# Mutating a minibinder against ComK

The target was the competence protein ComK from Aliicoccus persicus, possibly a single domain of it.

Target sequence: MTKAALNHNVLYIEPISHPEFLCHVVFAKGRTLPMKTAAEHHIDHVLIECFGASIASRKLNVKRAHNIKRLVPIIIDDTHDFVMFPLHSCKYNNAIWLNLRHVMKFIPTESGTMITFRTGDTMHTHIDTRVCENQYRRALEVLDYFKKFKHLNISYTIE

Starting binder sequence: GKAEKVIKAVIIYAKMAGKQGKEVKDFIKKAEEMLEKKASLKSFGKYLKNSIPDLAKGYDISEDEFVGDLSFYLSYNYKISLEKLLQ

The two are predicted to dock like this:
Amino acid sequence: MTKAALNHNVLYIEPISHPEFLCHVVFAKGRTLPMKTAAEHHIDHVLIECFGASIASRKLNVKRAHNIKRLVPIIIDDTHDFVMFPLHSCKYNNAIWLNLRHVMKFIPTESGTMITFRTGDTMHTHIDTRVCENQYRRALEVLDYFKKFKHLNISYTIE
Amino acid sequence: GKAEKVIKAVIIYAKMAGKQGKEVKDFIKKAEEMLEKKASLKSFGKYLKNSIPDLAKGYDISEDEFVGDLSFYLSYNYKISLEKLLQ
């Protein structure tokens, strides 16, 4: 049986107000998984179990390369563009986390932003569109640098 | 008991995981009946295994995707192995 872990088909993880669950893990076509632990736990788990890494080690790499101190994008699997990045939200205890792999557009609305995904799905957030776009561009930059850095490290190790 | 907790956990999943089409509603109704009648874990596991094709159809996903999703949910939320439940 394949290990039960967060996978690159996730569109986003959002906090919810529920007596038993802390968040939804959301996939295409309205599929959701209510989860009793927060997004960072699931991100850390798949990194540990499947990639020999941790959320702490991924954060450290990003902070060193990009001088980013908060709301750090987390690379899970660069070969699938699987990067979870947080949005800033003053309404929730935990951030909304988007999967870079699936994000297509941020469209301003009267009350925030409509986020569209390459799957045809959408979600709405109260987070300002400029904030969403800034975090998205940051995640793209982090992924691009990581791919270049990983290539250099592989070259030295093979030699 | 353990059977009651497992059946409740799967019912919650079925109610929250997506649209409740006919296949999903039929599964929920029978699972709630089995819960009320205190069905054994083995009996429920067999029913769940036999229901996978209909549930996957109801959520408009492959059987492999359904099994993966349910396994993730049960493992993380309840420390239940879907593999053991289906065997």

Every structure and outcome here reflects a computed view of the interface, and none was measured in a laboratory.

## The binder's 16–17 loop and the contact at target Lys36

The first design changed binder tyrosine 78 to arginine and glutamate 83 to asparagine. Tyr78 had rested against target Lys36, and Glu83 against target Met1. Predicted affinity was far lower than for the starting design, which remained the incumbent. No reliable binding mode emerged. An arginine beside a lysine could be repelled, although either mutation might have been responsible.

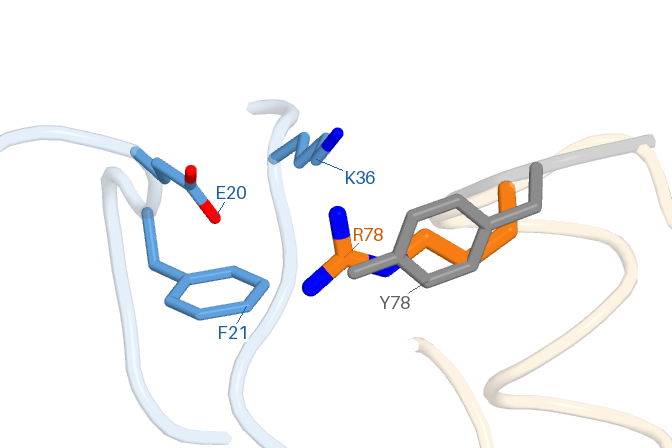
Tyrosine 78 to arginine, overlaid on the earlier pose near target Glu20, Phe21 and Lys36, with the old side chain gray, the new one orange and target residues blue. Only one of the repeated predictions is pictured each time, with dashes for its possible hydrogen bonds; the text counts only contacts that most of the models share.

Alanine 17 to leucine came with glutamate 83 to leucine. Binder Ala17 had shared a backbone-to-backbone hydrogen bond with target Thr32, while Glu83 touched target Met1. The pair was predicted to diminish binding sharply, and the binder could not be placed with confidence. Leucine retains the same backbone groups, but its bulk may have crowded this close approach.

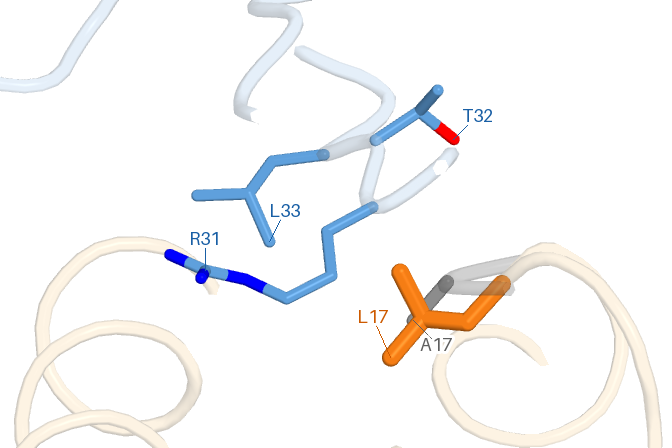
Alanine 17 to leucine, overlaid on the earlier pose beside target Arg31, Thr32 and Leu33.

Another design combined alanine 17 to glycine with tyrosine 78 to arginine, altering the partners of target Thr32 and Lys36. It scored far below the incumbent and gave no dependable complex. Glycine might have loosened the loop, and the possible repulsion from target Lys36 applied again.

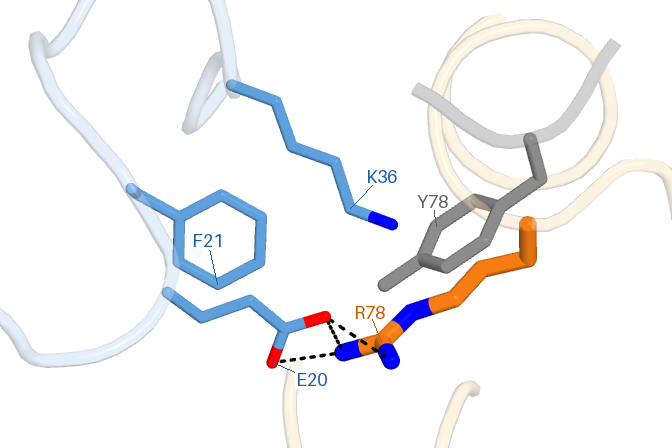
Tyrosine 78 to arginine, with target Glu20, Phe21 and Lys36.

## The target's histidine patch and Phe21

Tyrosine 76 to serine and asparagine 77 to tryptophan changed neighbours on the binder's fourth helix. Tyr76 had lain against target Met35, His41, His42 and His45, hydrogen bonding to the last. Asn77 had touched target Met35 and Lys36 and hydrogen bonded to the target backbone at Pro34 and Lys36. Predicted affinity was much lower, and the docking became uncertain. Serine probably could not cover the histidines, nor tryptophan reproduce the small amide's bonds.

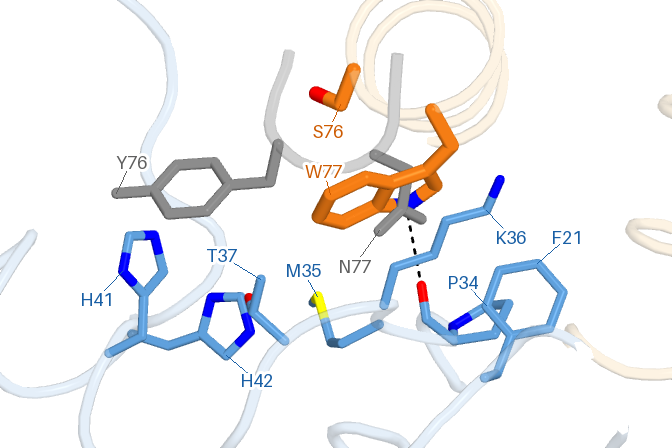
Tyrosine 76 to serine and asparagine 77 to tryptophan, near target Pro34, Met35, Lys36, His41 and His42.

Next came methionine 16 to phenylalanine and aspartate 60 to serine. Binder Met16 had contacted target Phe21 and Pro34, with a backbone hydrogen bond to Thr32, and binder Asp60 had formed a salt bridge with target Lys29. This design scored far below the incumbent. Without a trustworthy structure, a poorly fitting rigid ring and the missing charge were both plausible causes.

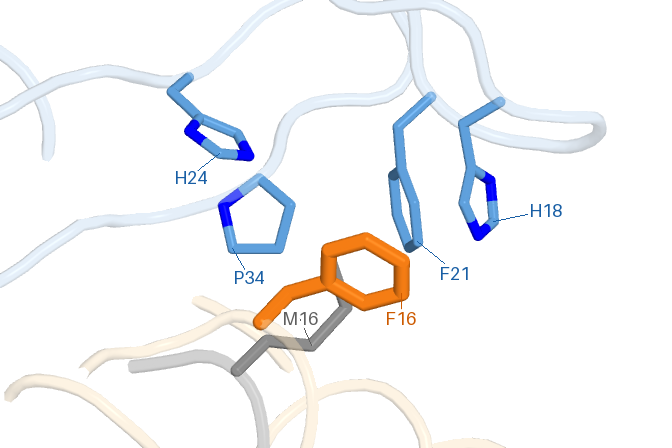
Methionine 16 to phenylalanine, among target His18, Phe21, His24 and Pro34.

Tyrosine 76 to tryptophan and asparagine 77 to leucine replaced the residues that met the target's histidines and the backbone around its Met35. Together they were predicted to diminish binding greatly, leaving no well-defined complex. Leucine is close to asparagine in size, but its side chain cannot hydrogen bond, which may have left target backbone groups without partners.

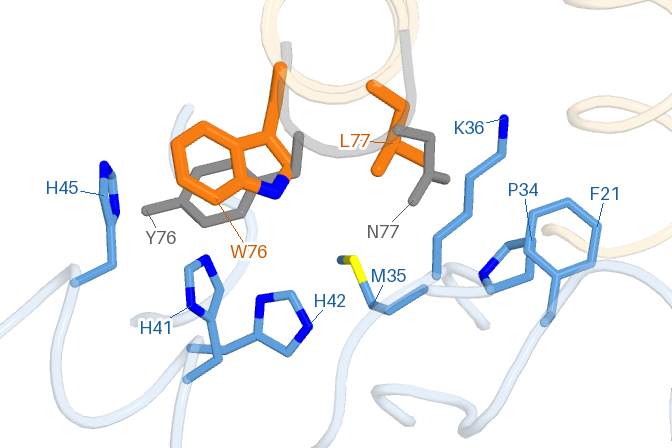
Tyrosine 76 to tryptophan and asparagine 77 to leucine, facing target Pro34, Met35, Lys36, His41, His42 and His45.

The same histidine and backbone contacts were involved in tyrosine 76 to phenylalanine with asparagine 77 to phenylalanine. Predicted affinity was again far lower, and the binder's position was unresolved. Position 76 lost only a hydroxyl, whereas position 77 traded a polar amide for a bulky ring, chemically the likelier disruption.

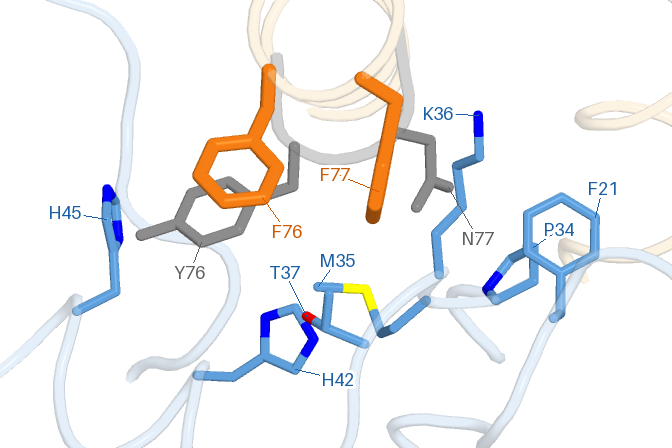
Tyrosine 76 and asparagine 77 each changed to phenylalanine, beside target Pro34, Met35, Lys36, His42 and His45.

Isoleucine 12 to phenylalanine was paired with tyrosine 73 to phenylalanine. Both original residues had leaned on target Phe21, and Tyr73 also met target Pro34. The design scored far below the incumbent, with no convincing arrangement of the chains. A ring at 12 may have overfilled this hydrophobic cluster, though the lost hydroxyl at 73 could also have mattered.

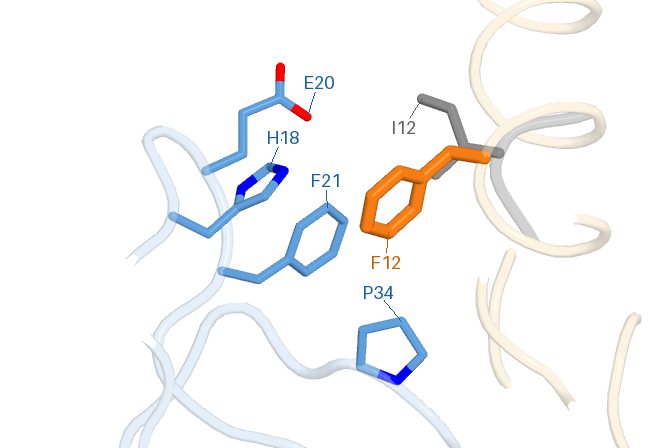
Isoleucine 12 to phenylalanine, near target His18, Glu20, Phe21 and Pro34.

Methionine 16 to isoleucine and glutamate 83 to isoleucine followed. The methionine had reached target Phe21 and Pro34, and the glutamate target Met1. These mutations were predicted to diminish binding severely, and no contacts could be assigned reliably. Like phenylalanine, branched isoleucine may have lacked the flexibility to fit at 16, but neither was tested alone.

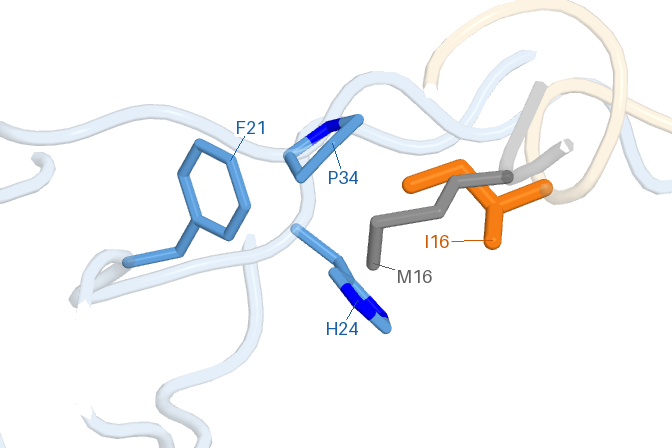
Methionine 16 to isoleucine, with target Phe21, His24 and Pro34.

Serine 71 to glutamate accompanied tyrosine 76 to phenylalanine. Binder Ser71 had only grazed target Ala4, while Tyr76 covered the histidine patch and hydrogen bonded to target His45. Predicted affinity was far higher, and this design became the incumbent.

Binder Phe76 still lay against target Met35, His41, His42 and His45, without the hydrogen bond, and Glu71 still only brushed target Ala4. Binder Met16 lost its backbone bond to target Thr32. These contacts did not explain the gain. Perhaps the ring was easier to bury without a hydroxyl, or glutamate stabilized the helix. Since Phe76 was acceptable here, the earlier double phenylalanine design had more likely suffered from losing Asn77.

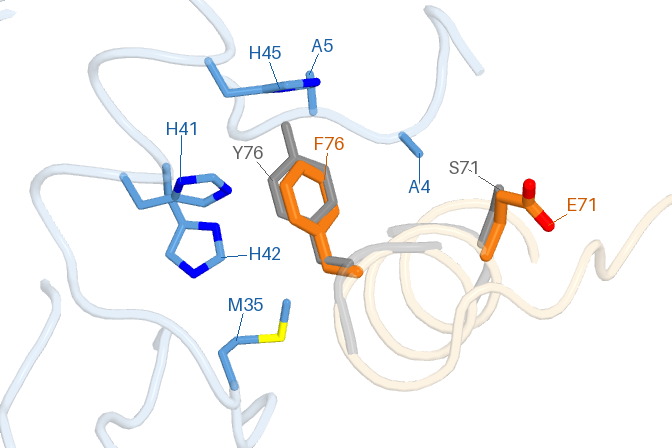
Serine 71 to glutamate and tyrosine 76 to phenylalanine, with target Ala4, Met35, His41, His42 and His45.

## Around target Lys29, Arg31 and Lys36

On that background, a design introduced tyrosine 59 to phenylalanine and tyrosine 78 to leucine. Binder Tyr59 had no consistent target contact, and Tyr78 lay along target Lys36. The result scored below the incumbent and was set aside.

Phe59 just reached target Arg31, while Leu78 made no lasting contact. Binder Met16 also left target Phe21, binder Ala17 lost its bond to target Thr32, and binder Asp69 left target Leu33. The ring at 78 may have helped seat the binder, though the mutation at 59 could have contributed.

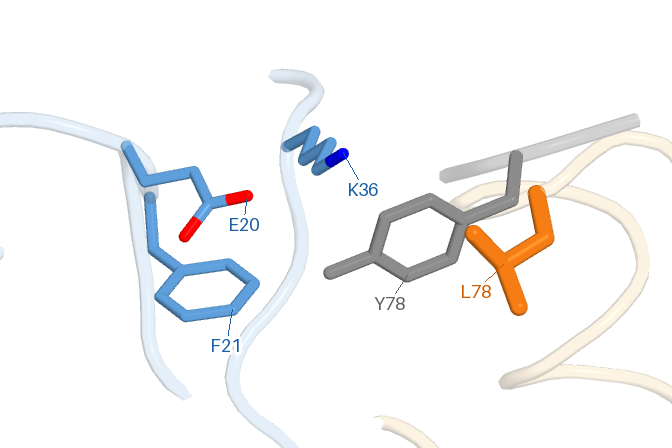
Tyrosine 78 to leucine, near target Glu20, Phe21 and Lys36.

Aspartate 60 to glutamate and asparagine 77 to lysine altered the salt-bridge partner of target Lys29 and the amide that held the target backbone at Pro34 and Lys36. The combination was predicted to diminish binding heavily and yielded no credible pose. Glutamate preserved the charge at 60, so suspicion fell more on position 77, where lysine, like every earlier replacement, lacked asparagine's paired donor and acceptor.

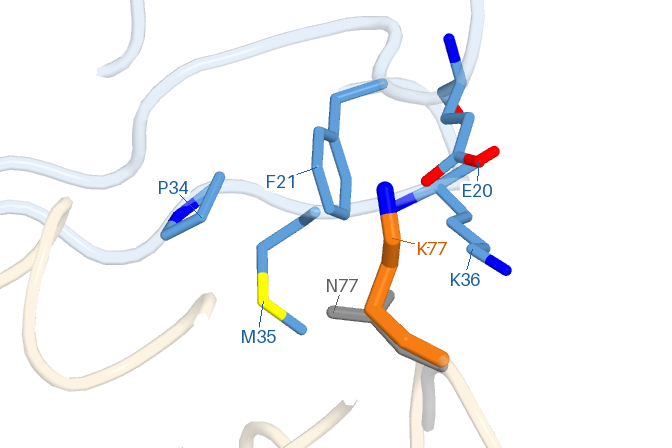
Asparagine 77 to lysine, overlaid on the earlier pose beside target Phe21, Pro34, Met35 and Lys36.

## The surface between target Ala4, Leu33 and His42

Tyrosine 13 to phenylalanine and phenylalanine 72 to tyrosine removed one hydroxyl and added another. Binder Tyr13 had touched target Leu33, and in the incumbent Phe72 sat among target Ala4, Ala5, Leu6, Leu33, Met35 and His42. The exchange was predicted to boost binding, and both mutations were carried forward.

Both rings kept their neighbours, and Tyr72 added a hydrogen bond to target His42, although binder Phe76 lost touch with target Met35. Gaining a polar bond while retaining the hydrophobic contacts at 72 was a plausible benefit, but this design did not separate the two mutations.

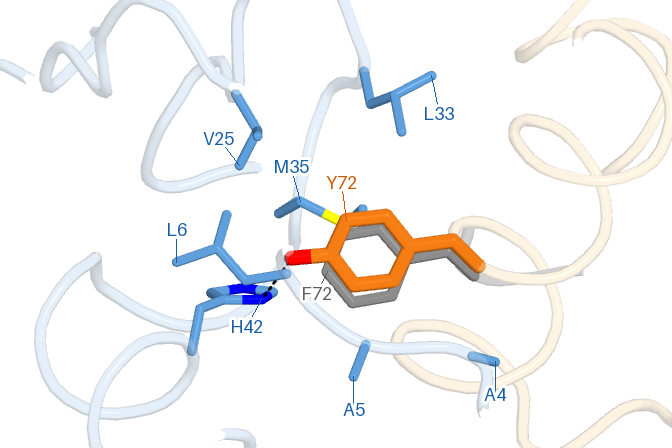
Phenylalanine 72 to tyrosine, among target Ala4, Ala5, Leu6, Leu33, Met35 and His42.

Tyrosine 72 to isoleucine was then combined with tyrosine 73 to leucine. The first ring had spanned the surface from target Ala4 to His42, and the second rested on target Pro34. Predicted affinity was much lower.

Ile72 reached only target Ala5 and Leu33, while Leu73 kept target Pro34. Binder Phe13 lost target Leu33, and Phe76 exchanged target His41 for Met35. A new hydrogen bond from binder Tyr78 to target Glu20 evidently did not compensate. Isoleucine seemed too short to span the site.

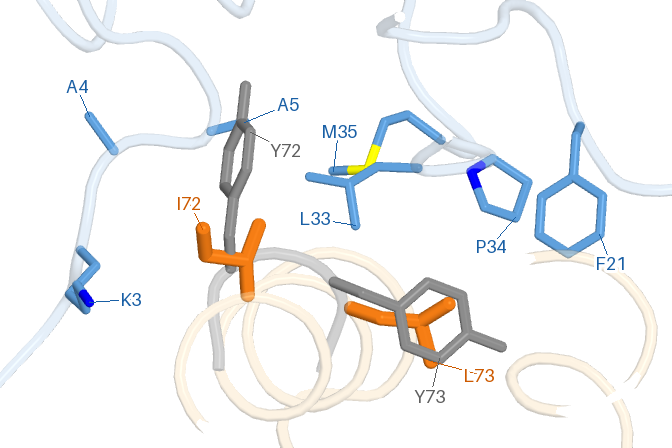
Tyrosine 72 to isoleucine and tyrosine 73 to leucine, with target Ala4, Ala5, Phe21, Leu33, Pro34 and Met35.

Glutamate 71 to alanine came with tyrosine 72 to phenylalanine. By now binder Glu71 sat against target Ala4, next to the ring that hydrogen bonded to target His42. This design scored far below the incumbent.

Ala71 kept its contact, and Phe72 retained the ring's neighbours and added target Val25, but the hydrogen bond was gone. Binder Phe76 regained target Met35, while binder Ile12 lost target Phe21. The missing hydroxyl, the missing glutamate or both may have outweighed the added hydrophobic contacts.

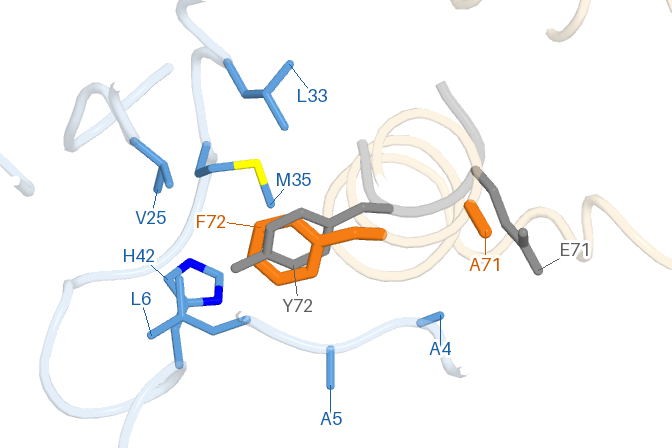
Glutamate 71 to alanine and tyrosine 72 to phenylalanine, beside target Ala4, Val25, Leu33, Met35 and His42.

Tyrosine 72 to isoleucine appeared again, now with tyrosine 78 to aspartate, replacing the rings that met target His42 and Lys36, respectively. The pair was predicted to diminish binding greatly.

Ile72 touched only target Lys3 and Ala5, and binder Phe13 again lost target Leu33. Asp78 did form a salt bridge with target Lys36, and binder Tyr73 and Phe76 regained target Phe21 and Met35, respectively. Those additions apparently could not replace what the two rings had supplied.

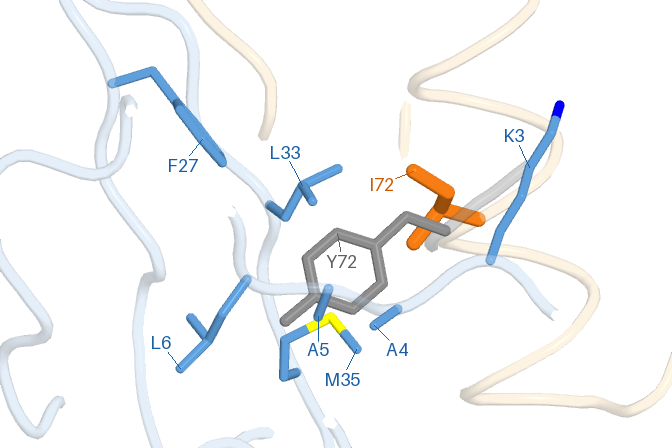
Tyrosine 72 to isoleucine, near target Lys3, Ala4, Ala5, Leu6, Leu33 and Met35.

## The target strands bearing Phe27, Arg31 and Leu33

Phenylalanine 13 to tyrosine and glutamate 71 to aspartate changed residues that touched target Leu33 and Ala4, respectively. Predicted affinity was essentially unchanged, and the incumbent stayed. Tyr13 kept target Leu33 and gained a hydrogen bond to target Arg31, while the shorter Asp71 only skimmed target Ala4. Either both mutations were nearly neutral or their effects cancelled.

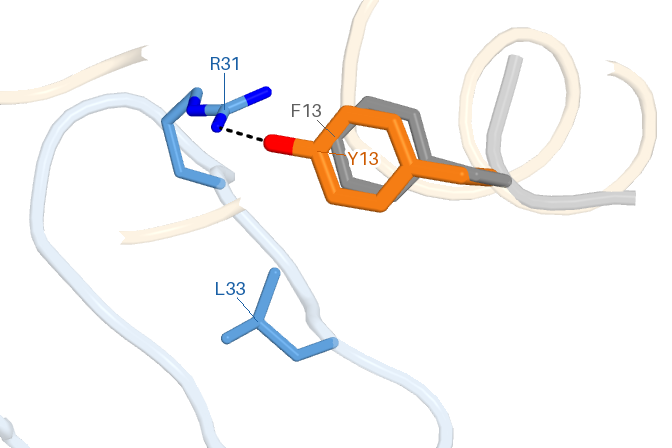
Phenylalanine 13 to tyrosine, with target Arg31 and Leu33.

Aspartate 69 to leucine was paired with glutamate 83 to aspartate. Binder Asp69 had formed a salt bridge with target Arg31, and Glu83 no longer had a regular target partner. The design scored above the incumbent and replaced it.

Leu69 gave up the salt bridge and settled against target Phe27, while Asp83 made no persistent contact. Covering an aromatic ring can be worth more than an ion pair that competes with water, which could explain the gain, although an indirect effect from position 83 was not excluded.

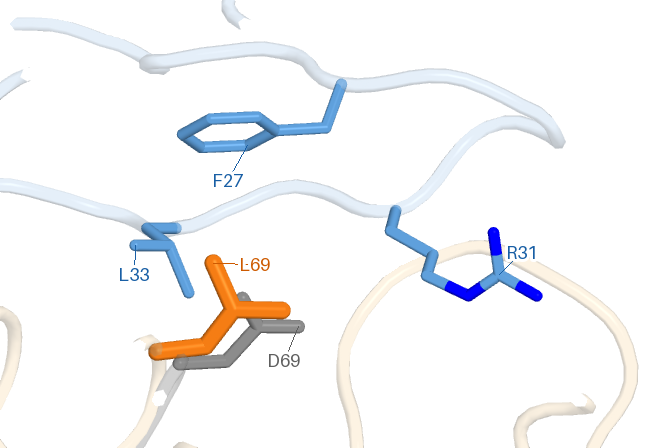
Aspartate 69 to leucine, beside target Phe27, Arg31 and Leu33.

## The whole interface

That design was the best overall, with a confidently modelled interface and a predicted affinity far higher than at the start. It carried tyrosine 13 to phenylalanine, aspartate 69 to leucine, serine 71 to glutamate, phenylalanine 72 to tyrosine, tyrosine 76 to phenylalanine and glutamate 83 to aspartate.

Final binder sequence: GKAEKVIKAVIIFAKMAGKQGKEVKDFIKKAEEMLEKKASLKSFGKYLKNSIPDLAKGYDISEDEFVGLLEYYLSFNYKISLDKLLQ

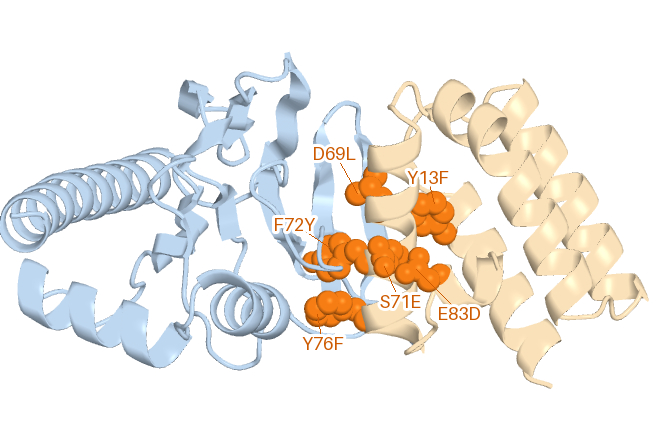
The final complex, with the target pale blue, the binder pale orange and side chains that differ from the start shown as orange spheres.

The predictions favored an interface carried by the binder's fourth helix, though paired mutations make each single-position preference an inference. They favored tyrosine at 72, covering the hydrophobic surface around target Leu33 and bonding to His42, and phenylalanine at 76 against the target histidines. Asparagine at 77 held the target backbone, with tyrosines at 73 and 78 against target Pro34 and Lys36. Leucine at 69, facing target Phe27, and an acidic residue at 71 completed the preferred helix.

Around it, the best design kept Ile12 against target Phe21, an aromatic residue at 13 against target Leu33, Asp60 paired with target Lys29 and Ile61 against target Arg31. The predictions disfavored designs that replaced binder Asn77, removed a ring at 72, 76 or 78, enlarged Ile12, or altered Met16 or Ala17. Polar contacts were not all worth keeping: the bond to target His45 and the salt bridge from binder position 69 disappeared as predicted affinity rose, whereas every design that gave up the bond to target His42 or the amide at binder position 77 scored far below its incumbent.